The target is cytochrome c from Hyphomicrobiales.

Target sequence: MGATKAKAEDGALRRAVFSALLLGLSATAVAAADNLRTVIELPPEVRTQFLEHMRTHMTSLDNVIQLIADGKLKEAGVLARSEMAIGQGSGLGRHMPREFREMGFEFHRAADDFARVTDEMVEPFDAQGWQKVVASLGKITMRCNGCHVAFRIK

Starting binder sequence: DDDEITVEDKDGNTYTIDFDADNDTATVTKSDGTEITLDNVDVSDIDEHVIVYPDEDGKYADYVEFEDNDGDIYYVRLSDLKVFRDI

The predicted pose of the binder on its target:
Amino acid sequence: MGATKAKAEDGALRRAVFSALLLGLSATAVAAADNLRTVIELPPEVRTQFLEHMRTHMTSLDNVIQLIADGKLKEAGVLARSEMAIGQGSGLGRHMPREFREMGFEFHRAADDFARVTDEMVEPFDAQGWQKVVASLGKITMRCNGCHVAFRIK
Amino acid sequence: DDDEITVEDKDGNTYTIDFDADNDTATVTKSDGTEITLDNVDVSDIDEHVIVYPDEDGKYADYVEFEDNDGDIYYVRLSDLKVFRDI
Repeated sequence: MGATKAKAEDGALRRAVFSALLLGLSATAVAAADNLRTVIELPPEVRTQFLEHMRTHMTSLDNVIQLIADGKLKEAGVLARSEMAIGQGSGLGRHMPREFREMGFEFHRAADDFARVTDEMVEPFDAQGWQKVVASLGKITMRCNGCHVAFRIK
Repeated sequence: DDDEITVEDKDGNTYTIDFDADNDTATVTKSDGTEITLDNVDVSDIDEHVIVYPDEDGKYADYVEFEDNDGDIYYVRLSDLKVFRDI
């Protein structure tokens, strides 16, 4: 009688503590995951302009990739310089924290470097030249991904 | 020390960035004597408002970022002192 009652109470206590720890850990883990990215709060009109600029950069990147796929490597470089290079930003840097500005600069510099790689190519393009262009494109997309995993806009 | 920053590029050029708090300017002078002056620069808290971007090796300066008093961001490419508006 007493041993069974004490065992049941001890078991219930351990189960309750374990369940509370699991629920607490789960809630804490979810909250921590939600907060891993740095939140950038923008005035509504600035947010709209920024998101429009991000859509413009996605279109530019898509067009660069389509030109590469068409074998128009030098045209891809010209377009990258004209649309994504340093000086082709949103003009909204004053609303952004330092880390965001640093990562945004590196994206635009990666586009400048891509354009330089394509400028230096001489026809006919060989496999090594194609490999250099794709590697340089990968540095641009690496910057896209780095920013998108680090930040979210509100 | 707050009024001056010295940097070096990979080609051995040196640059002095001289801040003038009375006139709110930053002057970038290359070792060959060429220079550019940026007006309306926010010279408060230079560590926050001035960023040196290193070259690929991480050792030498390539670009410098400035903030003006309106909050606008500018870059100077050190190699030719060309100015770019922000990201």

Every structure and effect described here came from a computational prediction, and none was measured.

## Design 1: G71L

By the prediction, G71L appeared to be neutral for binding. The binder's Gly71 had only grazed the target's Arg94, and leucine settled against it. Meanwhile, the binder's Asp86 stopped resting on the target's Gly91, so gain and loss may have cancelled. The starting binder remained the working design.

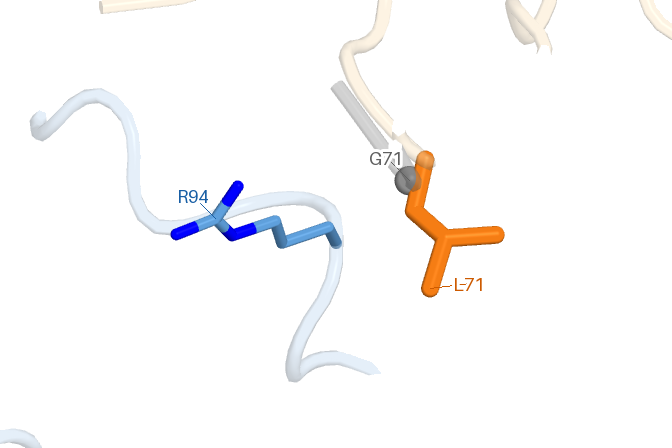
G71L beside the target's Arg94, with the old side chain in gray, the new one in orange and target residues in blue. In every panel, a dashed line is a polar contact in that particular model; only those that persist from model to model count as bonds in the text.

## Design 2: E56Q

In silico, E56Q left affinity about the same. This binder loop position went from brushing the target's Lys139 to brushing its Asp113. With so little contact either way, the charge probably mattered little, and the mutation was not kept.

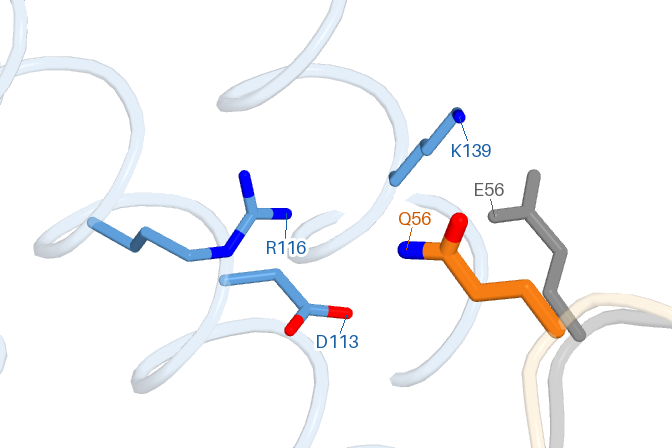
E56Q with the target's Asp113, Arg116 and Lys139.

## Design 3: D70E + I73L

The D70E + I73L variant was predicted to bind better. The binder's Asp70 had hardly reached the target's Arg94, whereas Glu70 formed a hydrogen bond to it involving the backbone, and neighbouring Gly71 gained a backbone-to-backbone bond with the same residue. Leu73 sat more loosely on the target's Gly93 and Arg101 than isoleucine had.

Better anchoring at Arg94 may explain the gain, though neither mutation was tested alone. This became the working design.

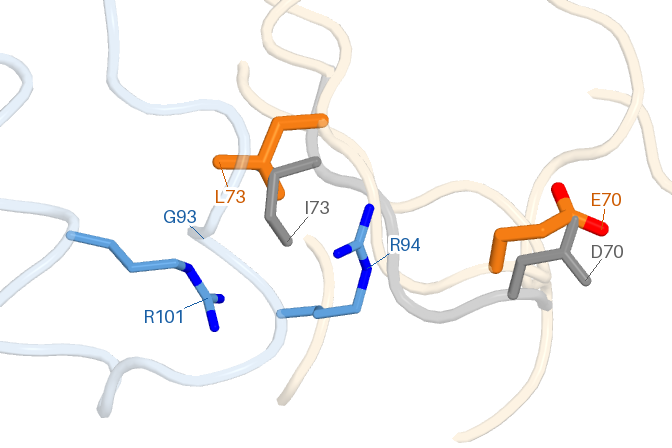
D70E + I73L with the target's Gly93, Arg94 and Arg101.

## Design 4: G71W

As modelled, G71W appeared to compromise binding and was dropped. Tryptophan lay against the target's Arg94, but the backbone bond made by the binder's Gly71 disappeared. Leucine had been tolerated here before that bond existed, which suggests that side-chain contact was a poor substitute for it.

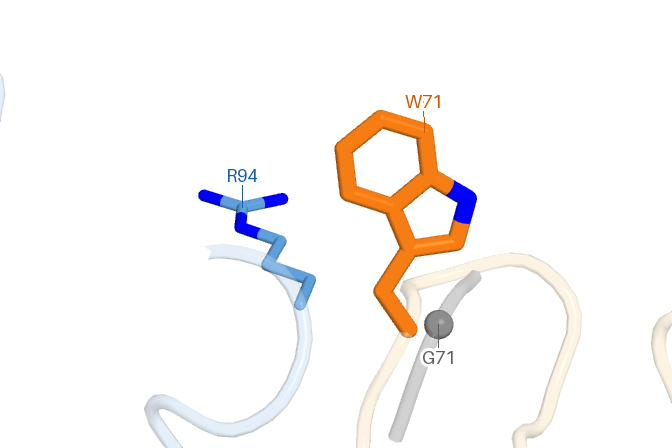
G71W with the target's Arg94.

## Design 5: Y53F

In silico, Y53F lowered affinity. Phenylalanine covered the target's Glu102 and Phe105 just as the binder's Tyr53 had, so the contacts did not explain the loss. The two residues differ only by a hydroxyl, which may suit this partly charged surface. Tyrosine stayed.

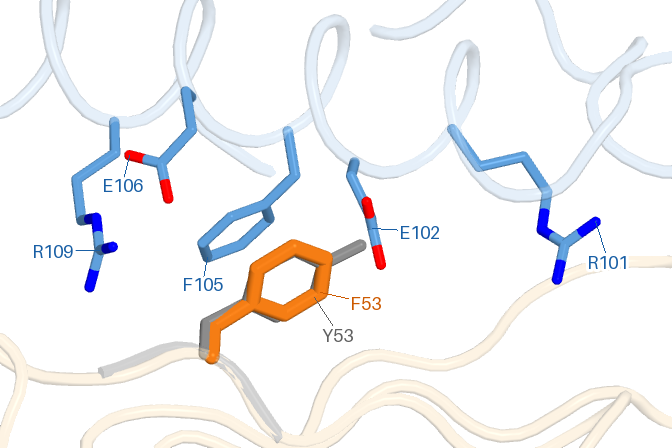
Y53F with the target's Arg101, Glu102, Phe105, Glu106 and Arg109.

## Design 6: E65T + E70D

The E65T + E70D variant was expected to bind far less well, and was discarded. The binder's Glu65 had formed a salt bridge with the target's Arg101, while the short, uncharged threonine found no lasting partner. Returning to Asp70 cost the hydrogen bonds from binder positions 70 and 71 to the target's Arg94, and the binder's Asp47 lost its bond to the target's Arg98. The hold on three arginines thus loosened at once.

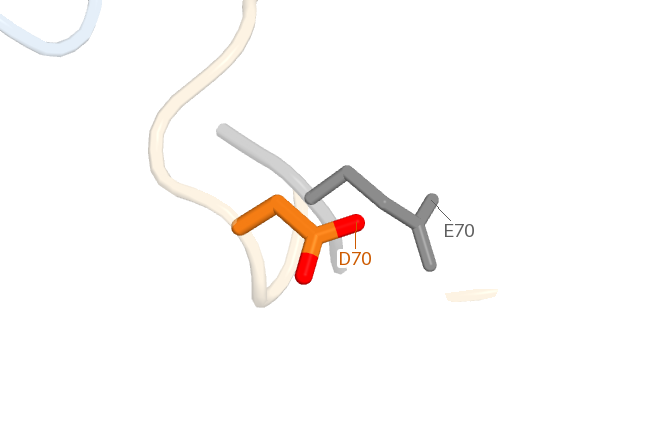
E70D, with no target residue near enough to be drawn.

## Design 7: Y63F + D86T

By the prediction, Y63F + D86T appeared to weaken binding. At binder position 63, phenylalanine retained tyrosine's contacts with the target's Ile86 and Phe105 but no longer met Arg109. The binder's Asp86 had rested on the target's Gly89 and hydrogen-bonded to the backbone of Gly91, whereas threonine only skimmed Gly91. Either loss could have been responsible, and neither mutation was kept.

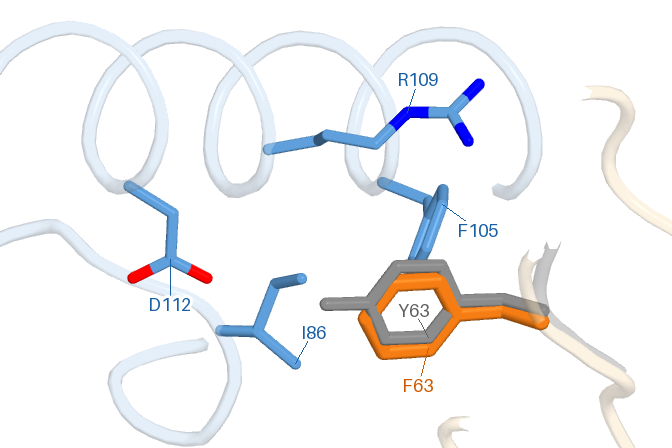
Y63F with the target's Ile86, Phe105, Arg109 and Asp112.

## Design 8: E65A + E70D

In silico, E65A + E70D sharply lowered affinity and was set aside. Like threonine, alanine at binder position 65 could not replace the salt bridge to the target's Arg101, and the bonds to its Arg94 and Arg98 noted in design 6 were lost again. Both designs pointed to a need for Glu65, but since both carried E70D, its share of the loss remained uncertain.

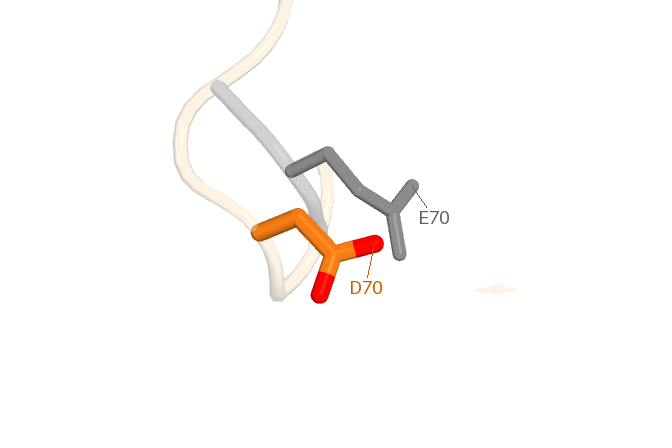
E70D, shown without target residues because none lies close enough.

## Design 9: I51V + E70Y

The I51V + E70Y variant was predicted to be less able to bind. The binder's Ile51 had nestled against the target's Arg98 and Glu102, and valine, one carbon smaller, scarcely reached them. Tyr70 gave up the hydrogen bond to the target's Arg94, and the bond from the binder's Gly71 went too. Both changes plausibly contributed, and the working design stood.

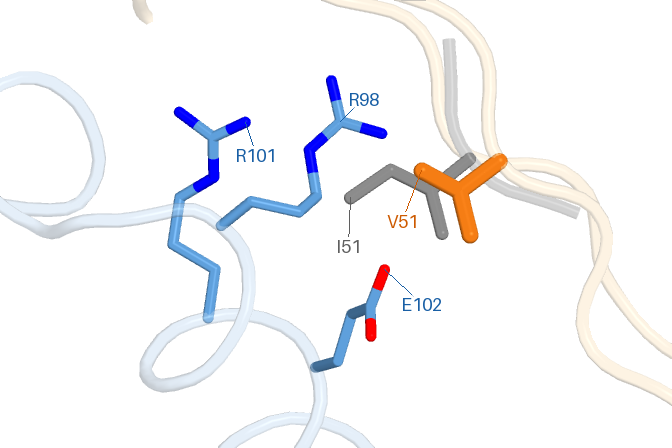
I51V with the target's Arg98, Arg101 and Glu102.

## Design 10: E48L + Y53K

As modelled, E48L + Y53K appeared to compromise binding severely and was rejected. Binder position 48 had only marginal contact before and after. Lys53, however, abandoned tyrosine's place on the target's Glu102 and Phe105 and merely brushed Arg109, a like charge. The binder's Ile51 also came away from the target's Arg98 and Glu102. Losing the aromatic ring seemed the likelier cause, although the pairing left that unproven.

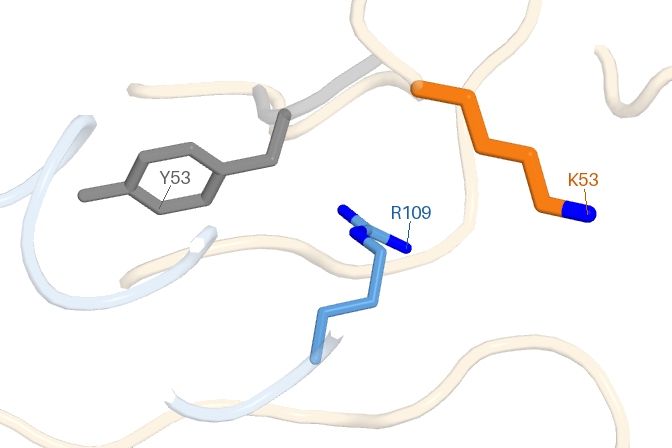
Y53K with the target's Arg109, the old binder overlaid on the new pose.

## Design 11: Y53F + D86T

In silico, Y53F + D86T reduced affinity and was not carried forward. The binder's Phe53 stayed on the target's Glu102 and Phe105 and added Arg101, while Thr86 bonded to the backbone of the target's Gly87 instead of Gly91. Elsewhere, the binder's Gly71 lost its bond to the target's Arg94, and its Glu56 came near the target's like-charged Asp113. Y53F had been unfavorable alone, so threonine need not have been the cause.

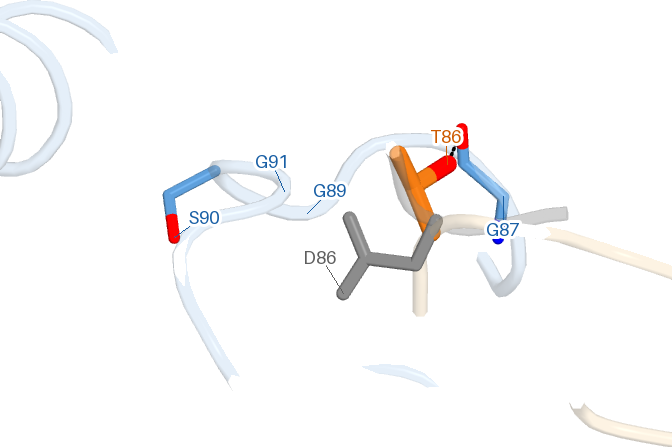
D86T with the target's Gly87, Gly89, Ser90 and Gly91.

## Design 12: F84M

The F84M variant was expected to bind less well. Methionine still touched the target's Ile86, but the binder's Gly71 and Asp86 lost their bonds to the backbone of the target's Arg94 and Gly91, respectively. The rigid ring may have positioned the binder better than a flexible chain could, and Phe84 stayed.

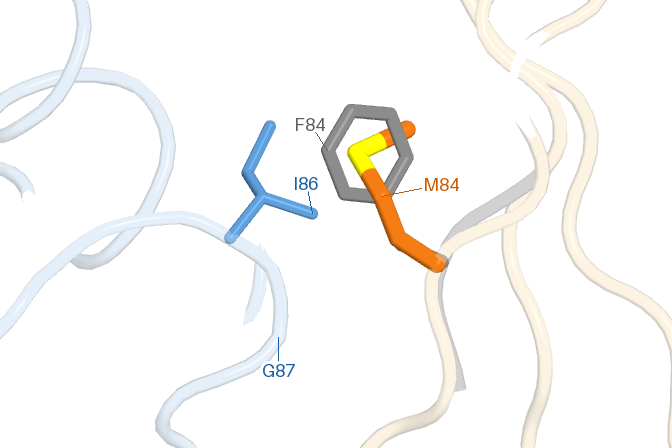
F84M with the target's Ile86 and Gly87.

## Design 13: D72E

By the prediction, D72E appeared to impair binding and was dropped. Glutamate preserved the salt bridge from the binder's Asp72 to the target's Arg94. Yet the binder's Gly71 lost its bond to that arginine, and its Tyr75 left the target's Ile86. The extra carbon may have preserved the charge pair at the expense of the surrounding fit.

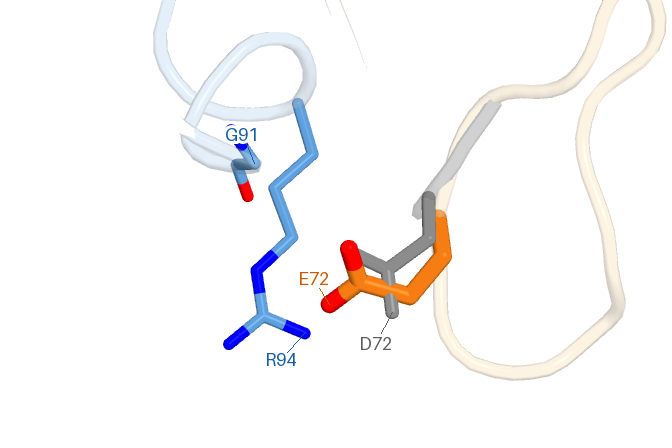
D72E with the target's Gly91 and Arg94.

## Design 14: E67F

In silico, E67F raised affinity. The binder's Glu67 had formed a salt bridge with the target's Arg101, and phenylalanine instead spread across Gly93, Arg94 and Arg101. The binder's Val50 gained a backbone hydrogen bond to the target's Arg98, while Ile51 gained contact with the target's Arg101 and Tyr53 bonded to its backbone. The binder's Tyr63 did leave the target's Arg109.

Glycine leaves room for a ring, and arginine offers both a hydrocarbon stem and a flat charged group to lie against. With Glu65 still pairing with Arg101, a second acid was probably worth less than this broad contact. E67F joined the working design.

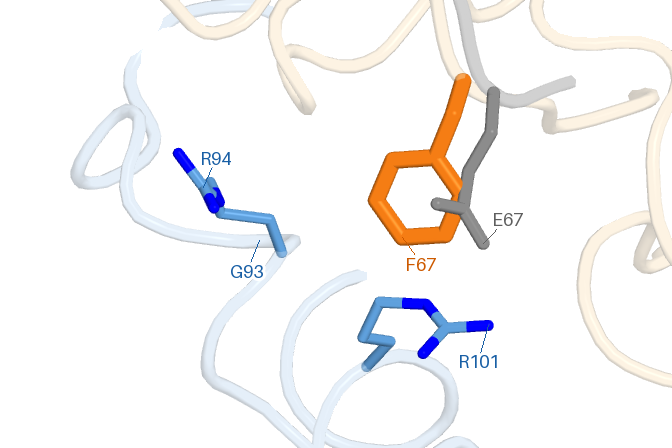
E67F with the target's Gly93, Arg94 and Arg101.

## Design 15: R85E

The R85E variant was predicted to bind less well and was not kept. Like the binder's Arg85, glutamate only skimmed the target loop around Gly87. The binder's Asp86 gained backbone bonds to that loop, but its Glu48 and Val50 lost theirs to the target's Arg98. The binder may have shifted toward the loop at the cost of a more useful grip.

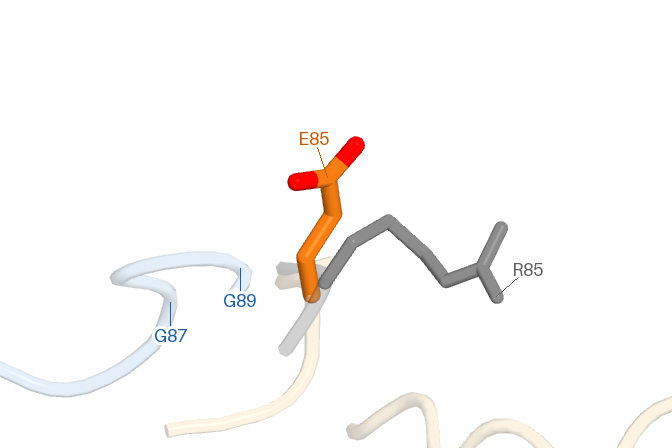
R85E with the target's Gly87 and Gly89.

## Design 16: L73H

As modelled, L73H appeared to weaken binding. The binder's Leu73 now lay against the target's Gly93 and Arg101, and histidine retained only Gly93. The binder's Tyr53 lost its bond to Arg101, while its Glu48 switched from the target's Arg98 to a salt bridge with Arg101. Nonpolar leucine probably suited the arginine's stem better, and it stayed.

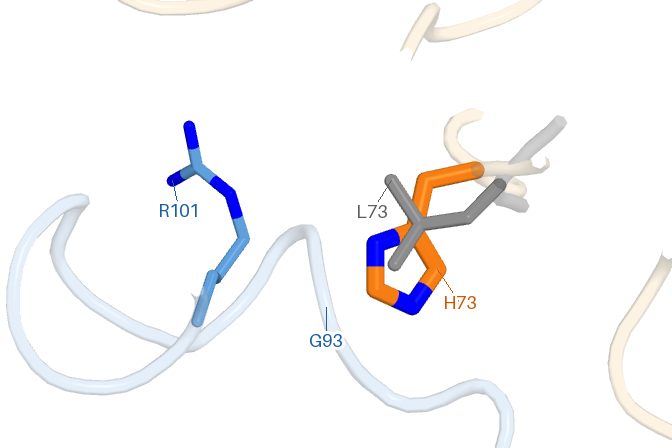
L73H with the target's Gly93 and Arg101.

## Design 17: Y63I

In silico, Y63I lowered affinity and was discarded. The binder's Tyr63 had spanned the target's Ile86 and Phe105, whereas isoleucine reached only Phe105. The binder's Leu73 also slipped off the target's Arg101. This hydrophobic patch seemed to need reach as well as a nonpolar surface.

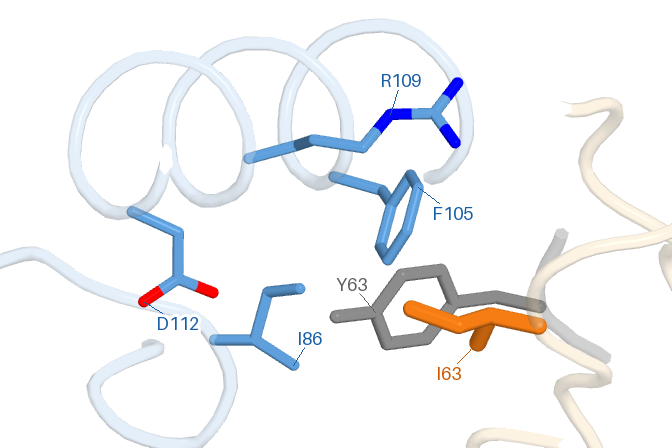
Y63I with the target's Ile86, Phe105, Arg109 and Asp112.

## Design 18: D62A

The D62A variant was expected to bind far more weakly, and Asp62 was retained. Alanine removed the binder's salt bridge to the target's Arg109 and offered nothing in its place. The binder's Val50, Ile51 and Tyr53 also lost the contacts gained with E67F. This one charge pair therefore appeared to steady much of the interface.

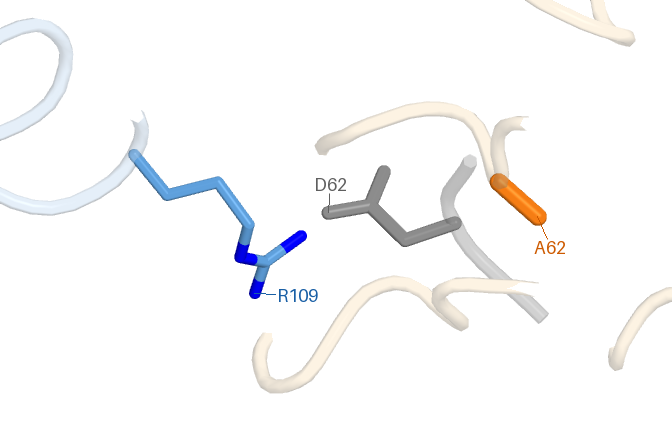
D62A with the target's Arg109.

## What the predictions favor

The best design overall was design 14, carrying E67F + D70E + I73L. It was predicted to bind far better than the starting binder, with a confidently modelled interface.

Final binder sequence: DDDEITVEDKDGNTYTIDFDADNDTATVTKSDGTEITLDNVDVSDIDEHVIVYPDEDGKYADYVEFFDNEGDLYYVRLSDLKVFRDI

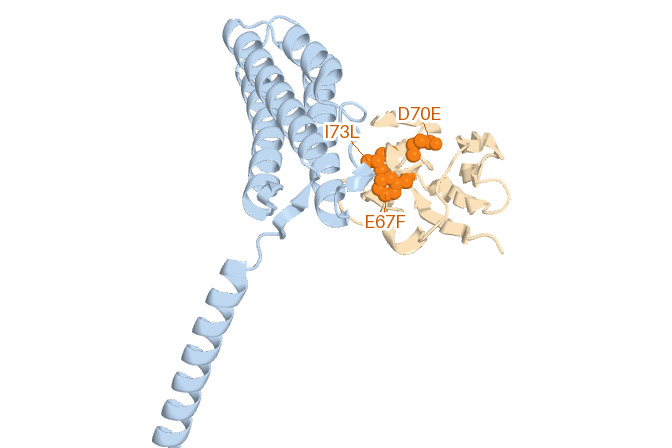
The final complex, with the target in pale blue, the binder in pale orange and side chains that differ from the start as orange spheres.

The predictions favored a binder that met the target's arginines in several ways. Acids at binder positions 62 and 65 paired with Arg109 and Arg101, with the clearest evidence for Asp62. Backbone hydrogen bonds from binder positions 47, 48 and 50 held the target's Arg98, and Gly71 held its Arg94, with Glu70 and Asp72 the preferred neighbours. The binder's Phe67 and Leu73 covered the target's Gly93 and Arg101, while Ile51 lay across its Arg98, Arg101 and Glu102.

The target's Ile86 and Phe105 favored aromatic partners, supplied by the binder's Tyr53, Tyr63, Tyr75 and Phe84. Position 53 preferred tyrosine even to phenylalanine.

The changes to avoid, by these predictions, were removing the acids at binder positions 62 and 65, replacing those aromatics with smaller or more flexible side chains, putting histidine at 73, and disturbing the backbone bonds to the target's Arg94 and Arg98.